This site on a dodecin domain-containing protein posed a mixed chemical problem: a binder had to cover a helix crowded with carboxylates together with neighbouring strands where lysines lay among hydrophobic side chains. All structures and binding effects described here were computed, and none has been tested by experiment.

Target sequence: MPPAKDYVRRRRPSPRITSETAKVIKLVGTSTDSWEDAAQSALDDADETLEGITGIEIESQTADVQDGRIQEYTTTIHVSFGLQR

Starting antibody Fv: VH: DVQLQESGPSLVKPSQTLSLTCSVTGDSVSKRSWSWIRKFPGNRLEYMGYVRRRRPPLYNPSLKSRISITRDTSKNQYYLDLNSVTTEDTATYYCANIFEGYWGQGTLVTVSA VL: DIVLTQSPATLSVTPGNSVSLSCRASQSVDSVLHWYQQKSHESPRLLIKYADLRASGIPSRFRGRGRGTRFRLSINSVETEDFGMYFCQQSFLFPYTFGGGTKLEIK

A model of the two together, with the target as the first chain:
Amino acid sequence: MPPAKDYVRRRRPSPRITSETAKVIKLVGTSTDSWEDAAQSALDDADETLEGITGIEIESQTADVQDGRIQEYTTTIHVSFGLQR
Amino acid sequence: DVQLQESGPSLVKPSQTLSLTCSVTGDSVSKRSWSWIRKFPGNRLEYMGYVRRRRPPLYNPSLKSRISITRDTSKNQYYLDLNSVTTEDTATYYCANIFEGYWGQGTLVTVSA
Amino acid sequence: DIVLTQSPATLSVTPGNSVSLSCRASQSVDSVLHWYQQKSHESPRLLIKYADLRASGIPSRFRGRGRGTRFRLSINSVETEDFGMYFCQQSFLFPYTFGGGTKLEIK
């Protein structure tokens, strides 16, 4: 997910990562608007707790359906970030 | 140095609205997500909900339409309103930013006739 | 809601010994599981975030591990300042939930 890495750097530059070690965590985001916004929701929360976010990978996109209508979008992402020593 | 301080009444009668204020110093209430959490007698913790930086607040479904969390950027404060309280709402209430791990000291609110 | 079950409820230990506290989730929370300490008359203090990342200022004797449904907090060489309550907390799926706690007390 190279674009997410560029996005993070432009909006909120992370400290320079001097380690080659990266960690990946799985997060779930939801939205009533879209799968893209659901992913951003999860990333917004991660951005508050993690430094050095470099990118995301989409694992899945699902939606709750009721009476033939989508009620809520769910996007599961893997967020990569550098470990700071 | 971020500090959080709860304020509000320590006694509320059943059916009334419990209203609490969290005063934030050392950080901007507009730049973070801010939570209300309560601890019941017996040490059970409940995450009540949070106001989010760029999104509508999220509330624990167990509280449904009784809860409202709002903020006032000019005062650097955020608020809890919990409507129609019962004695089961007796708890110590904490304001917190759980993402950074900042918590207030907590304030005991007793709901009693 | 995801239920977090902590065991044991109480753990008695002589300072200098090591302990391990357990937290189980009713369904997977991946690695999005955090640990707090709360001493008497104090606010909760974040120890470990995302299963194994120590929060700022937390001594290296505190270590977390786990993924999925099973998590542990280890404290090597317990010090007198470590006695108090320990809670696990998940922020994988809303509503976020806490464990019932483990009381760490002097033997």

The prefixes H: and L: mark the binder's heavy and light chains, each numbered sequentially, and target residues carry no prefix. At the start, the heavy chain faced the helix. H:S33 hydrogen-bonded to E48 and H:Y50 to D45, H:F99 lay against D45, E48 and T49, and H:R53 and H:R55 formed salt bridges. The light chain covered the strands, with L:F92 across K26, L27 and V28, and L:Y50 against I25, T49 and L50. This Fv was the first working design, and each variant was built on and compared with the working design of its time.

With H:R53H/L:F92V/L:L93Y, the modelled interface deteriorated. Histidine gave up the salt bridge to D47, and valine only grazed K26 and V28 where phenylalanine had covered the strand. New hydrogen bonds from L:Y93 to K26 and H:R52 to S41 apparently did not compensate.

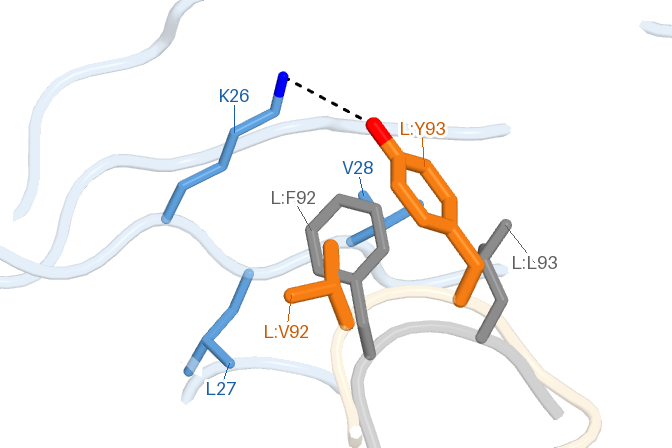
L:F92V/L:L93Y beside K26, L27 and V28, with old side chains gray, new ones orange and target residues blue. In every panel, a dashed line is a polar contact in that particular model; a bond that most other predictions lack is treated as absent in the text.

H:R32Y/H:S33N/L:Y50M was predicted to bind more weakly. Methionine still met I25, T49 and L50 but lacked the tyrosine's hydrogen bond to T49, and the H:R53 salt bridge also lapsed. These losses may have outweighed the new packing of H:Y32 against E48 and the bond from H:N33 to D45.

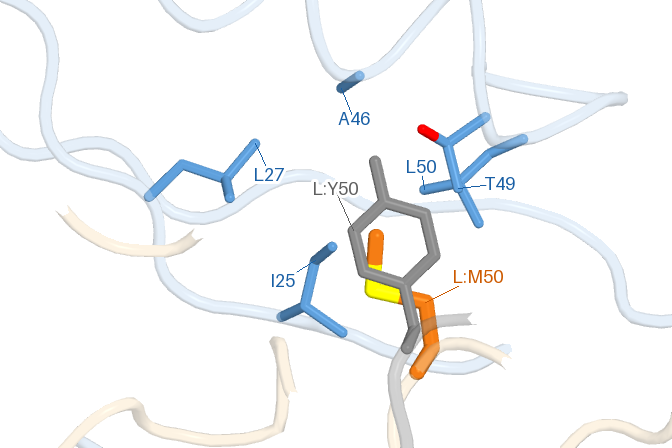
L:Y50M among I25, L27, A46, T49 and L50.

H:S33A/L:S31Y/L:L53I was computed to be strongly unfavorable. Alanine removed a hydroxyl that had bonded to E48, tyrosine added bulk near I25, and isoleucine reshaped the side chain facing F81. The complex could not be modelled reliably, leaving the cause unresolved.

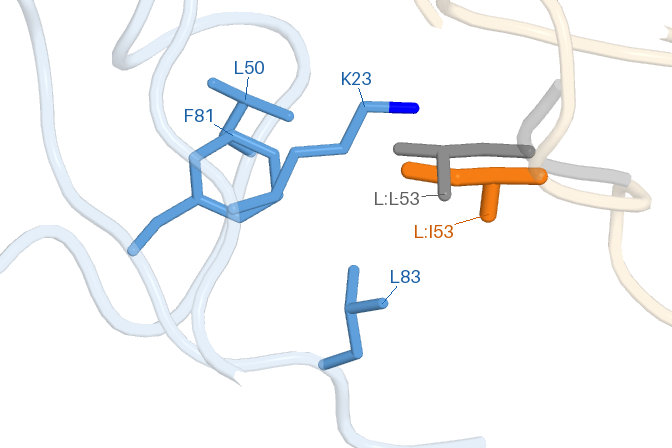
L:L53I near K23, L50, F81 and L83.

H:R55N/H:I98L was predicted to boost binding and became the working design. Asparagine only brushed S41 and D44, surrendering the arginine's salt bridges to D37 and D44, while neither residue at H:98 held a steady target contact. H:R52 gained a hydrogen bond to S41, and H:R53 lost D47. These contacts did not readily explain the gain.

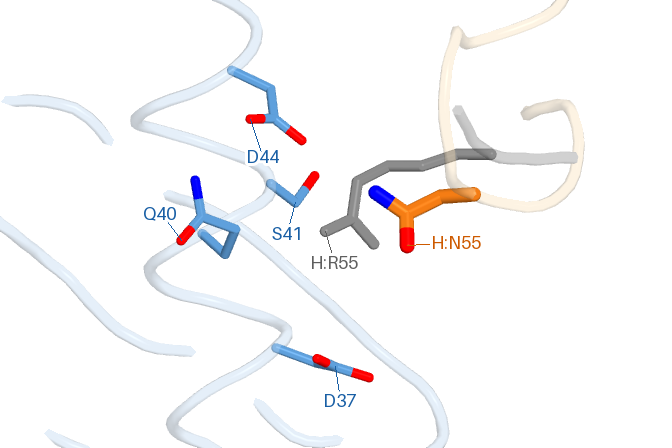
H:R55N facing D37, Q40, S41 and D44.

L:D52V/L:L53F left predicted binding about the same and was not kept. Valine abandoned the salt bridge to K23, but phenylalanine reached that lysine as well as F81, and H:R53 regained D47. The gains plausibly balanced the loss.

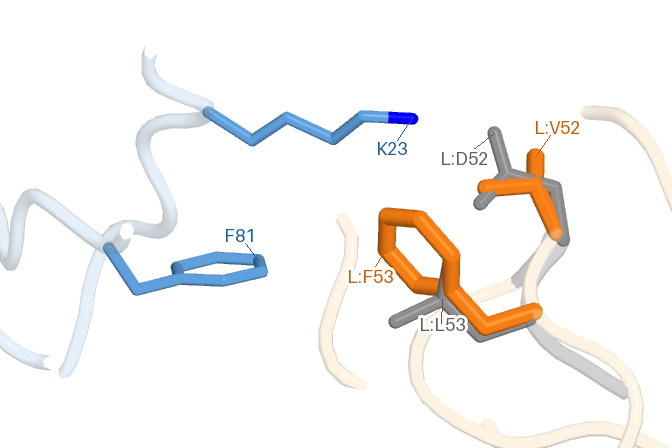
L:D52V/L:L53F beside K23 and F81, with the old binder superimposed on the new pose.

After H:Y50L/L:Y50F, the modelled interaction got much weaker. The leucine lost the heavy-chain tyrosine's hydrogen bond to D45. The phenylalanine preserved packing against I25, T49 and L50 but could not hydrogen-bond to T49. This suggested that at least one tyrosine supplied more than hydrophobic bulk.

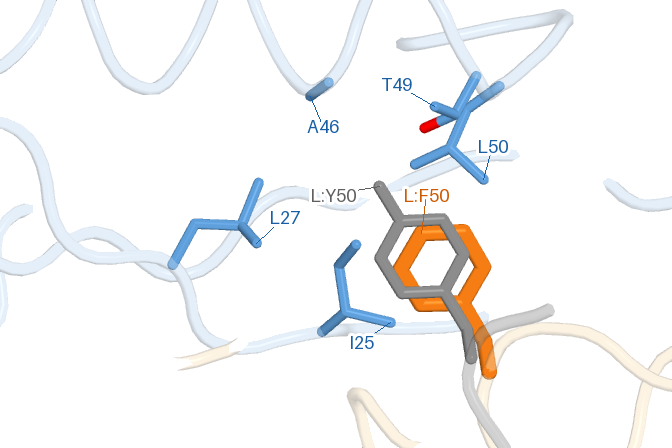
L:Y50F with I25, L27, A46, T49 and L50.

H:E100L/L:F92Y was computed to be roughly neutral and was set aside. Leucine, like the glutamate before it, hardly reached E48. Tyrosine lay against K26 and V28 as phenylalanine had, suggesting that either ring suited this surface.

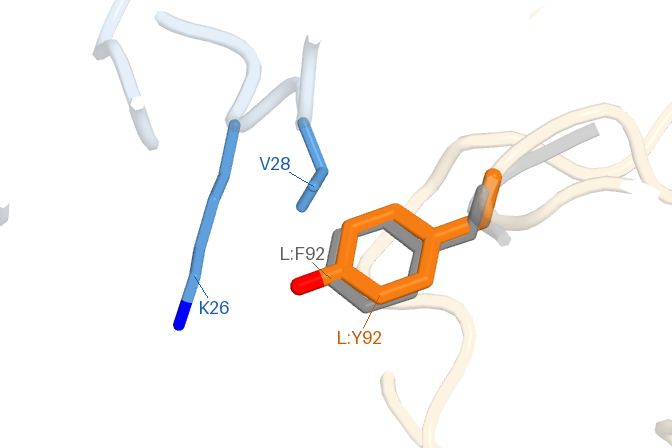
L:F92Y next to K26 and V28.

L:S31A/L:Y50Q was predicted to diminish binding sharply, and no dependable pose emerged. The serine had only skimmed I25, whereas the tyrosine had spanned I25, T49 and L50, so losing the ring seemed the likelier cause.

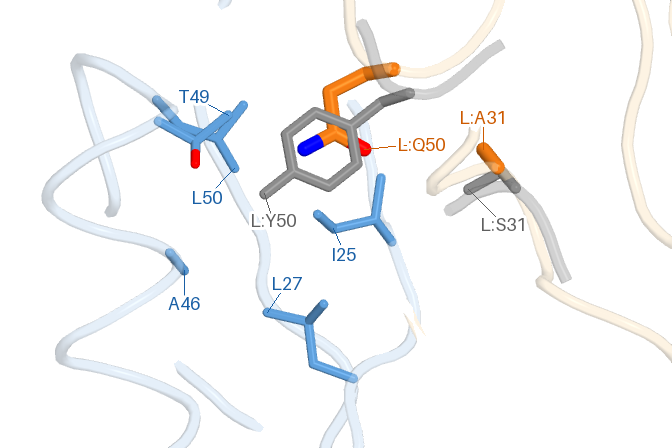
L:S31A/L:Y50Q near I25, L27, A46, T49 and L50.

H:R32Y/L:Y50L made the modelled interaction weaker. H:Y32 again settled against E48, which arginine had scarcely touched. Leucine retained I25 and L50 but lost both packing and hydrogen bonding with T49, so an aliphatic side chain appeared to do only part of the tyrosine's job.

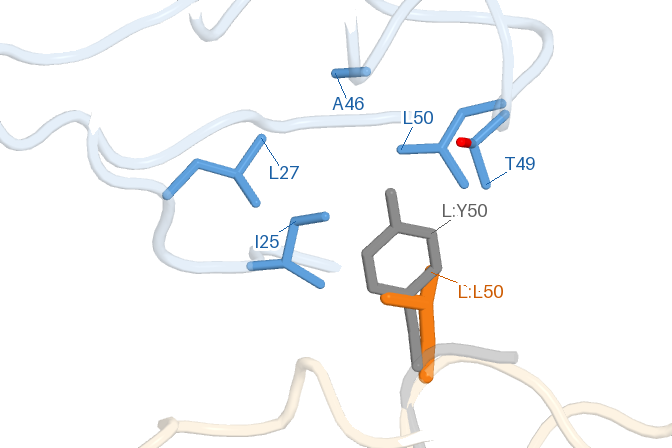
L:Y50L amid I25, L27, A46, T49 and L50.

With H:R54H/L:F92R, the modelled interface deteriorated markedly. Histidine turned a glancing contact into packing against Q40 and D44, with a hydrogen bond to D44, and its neighbours gained contacts too. However, L:R92 put a positive charge close to K26 in place of aromatic packing, a penalty that probably dominated.

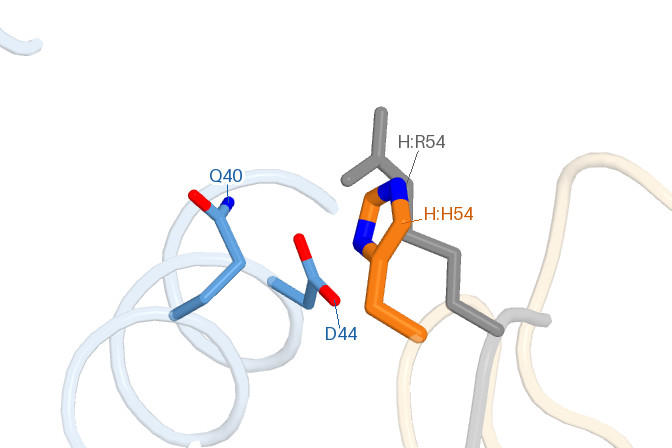
H:R54H beside Q40 and D44.

L:D30Y/L:F92D was predicted to bind far more weakly. Both original residues had rested against K26, and the phenylalanine also covered V28. No trustworthy pose was found, but a short carboxylate would be a poor substitute for that ring, even near a lysine.

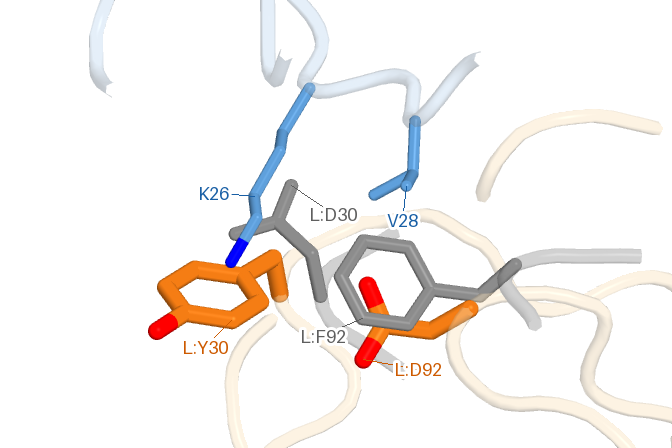
L:D30Y/L:F92D with K26 and V28.

H:S33A/L:Y50E/L:F92L was computed to be highly unfavorable, again without a reliable pose. It removed the hydroxyl bonded to E48 and the rings covering I25 and V28. Burying glutamate beside I25 and L50 would likely be costly, though its share could not be separated.

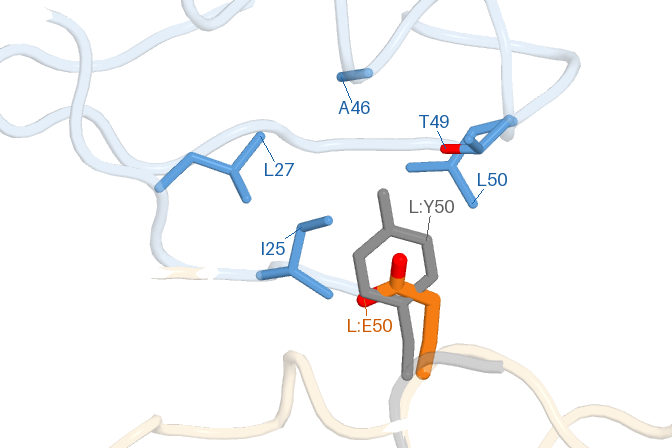
L:Y50E near I25, L27, A46, T49 and L50, with the variant superimposed on the earlier design's pose.

H:E100R/L:S31K made little difference to predicted binding and was not adopted. Reversing the charge at H:100 produced no salt bridge with E48. Lysine packed against I25 more fully than serine, and L:R67 bonded to the V24 backbone. At T49, H:F99 traded packing for a backbone hydrogen bond and L:Y50 lost its hydrogen bond, so that tyrosine bond seemed replaceable.

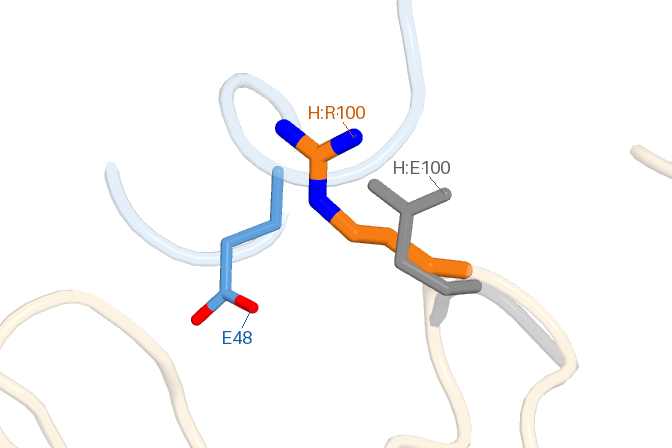
H:E100R near E48.

With H:N55F/L:S31M, the modelled interface improved, and this variant became the working design. Both positions went from marginal contact to packing, phenylalanine against D37, Q40 and S41 and methionine against I25. H:Y50 also packed against D45 and L:R67 bonded to the V24 backbone, while H:R52 lost its bond to S41. Polar side chains have carbon stems that a ring can cover, so better surface coverage was a plausible explanation.

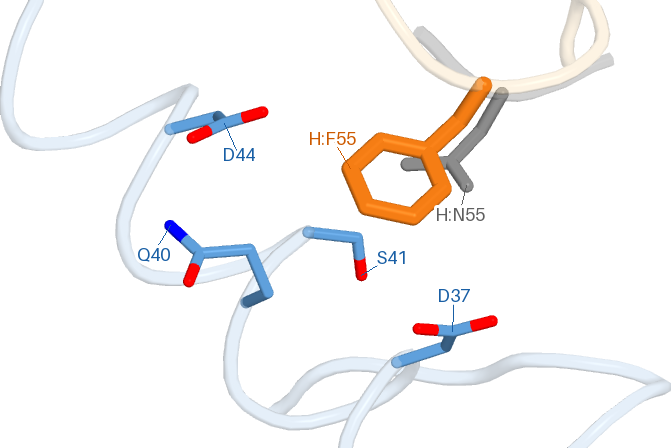
H:N55F facing D37, Q40, S41 and D44.

H:F55L/L:Y50E was predicted to diminish binding greatly. It took one ring away from D37, Q40 and S41 and replaced another with a charge beside I25 and L50. The binder could not be placed with confidence, as in the earlier variant containing L:Y50E, which cast suspicion on the glutamate.

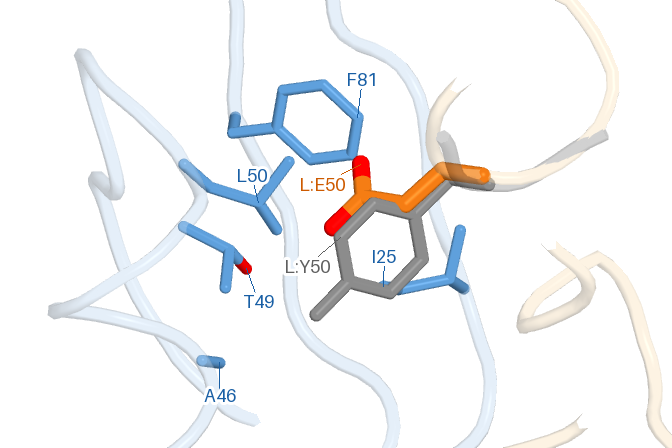
L:Y50E with I25, A46, T49, L50 and F81, the variant overlaid on the earlier design's pose.

After H:R32K/H:F99L/H:E100I, the modelled interaction got stronger, and all three mutations entered the working design. Lysine packed against E48, which arginine had only grazed. H:L99 kept just T49, but H:L98 now met D45, previously covered by the phenylalanine. H:I100 made no steady contact. Repacking and the removal of a negative charge near E48 may both have helped, although earlier variants lacking that glutamate had brought no gain.

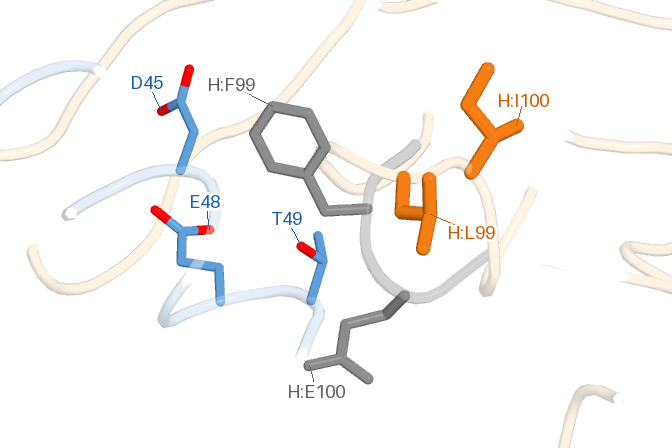
H:F99L/H:E100I beside D45, E48 and T49.

H:S33H/L:F92Y was computed to be unfavorable. Histidine kept the backbone hydrogen bond to E48 and added contacts with D44 and D45, but lost the serine's side-chain bond to E48. L:Y92 preserved packing against K26 and V28 and had been tolerated before, so the histidine was the likelier liability.

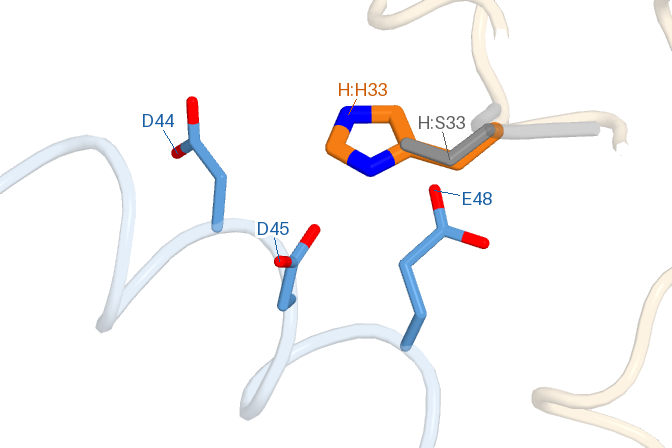
H:S33H near D44, D45 and E48.

The best design overall carried H:R32K/H:R55F/H:I98L/H:F99L/H:E100I/L:S31M. It was predicted to bind far more tightly than the starting Fv, and its interface was modelled with confidence.

Final sequence: VH: DVQLQESGPSLVKPSQTLSLTCSVTGDSVSKKSWSWIRKFPGNRLEYMGYVRRRFPPLYNPSLKSRISITRDTSKNQYYLDLNSVTTEDTATYYCANLLIGYWGQGTLVTVSA VL: DIVLTQSPATLSVTPGNSVSLSCRASQSVDMVLHWYQQKSHESPRLLIKYADLRASGIPSRFRGRGRGTRFRLSINSVETEDFGMYFCQQSFLFPYTFGGGTKLEIK

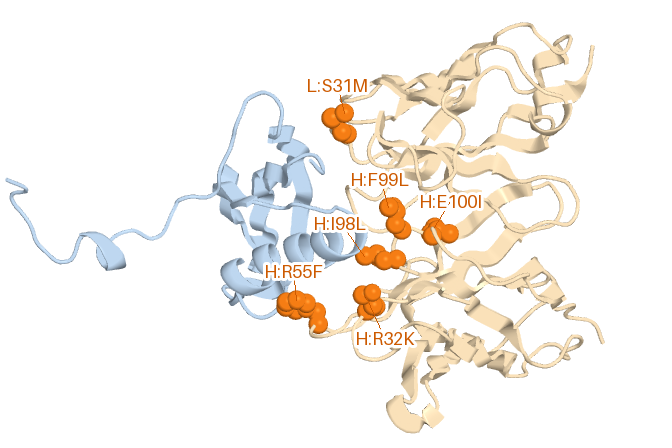
The final complex, with the target pale blue, the binder pale orange and side chains that differ from the start as orange spheres.

On the strands, the predictions favored aromatic and hydrophobic coverage: tyrosine at L:50 across I25, T49 and L50, phenylalanine or tyrosine at L:92 over K26 and V28, and methionine at L:31 against K23 and I25. On the acidic helix, they favored hydroxyl groups, with serine at H:33 for E48 and tyrosine at H:50 for D45, surrounded by packing from phenylalanine at H:55, leucines at H:98 and H:99, and lysine at H:32. Salt bridges remained from H:R54 to D44 and L:D52 to K23, but the models did not require a positive partner for every carboxylate.

The predictions argued against replacing L:Y50, particularly with glutamate or glutamine, against charged or smaller aliphatic residues at L:92, and against exchanging H:S33 for alanine or a larger polar residue. Because every variant combined mutations, each of these preferences remained an inference, best supported at the positions that were changed repeatedly.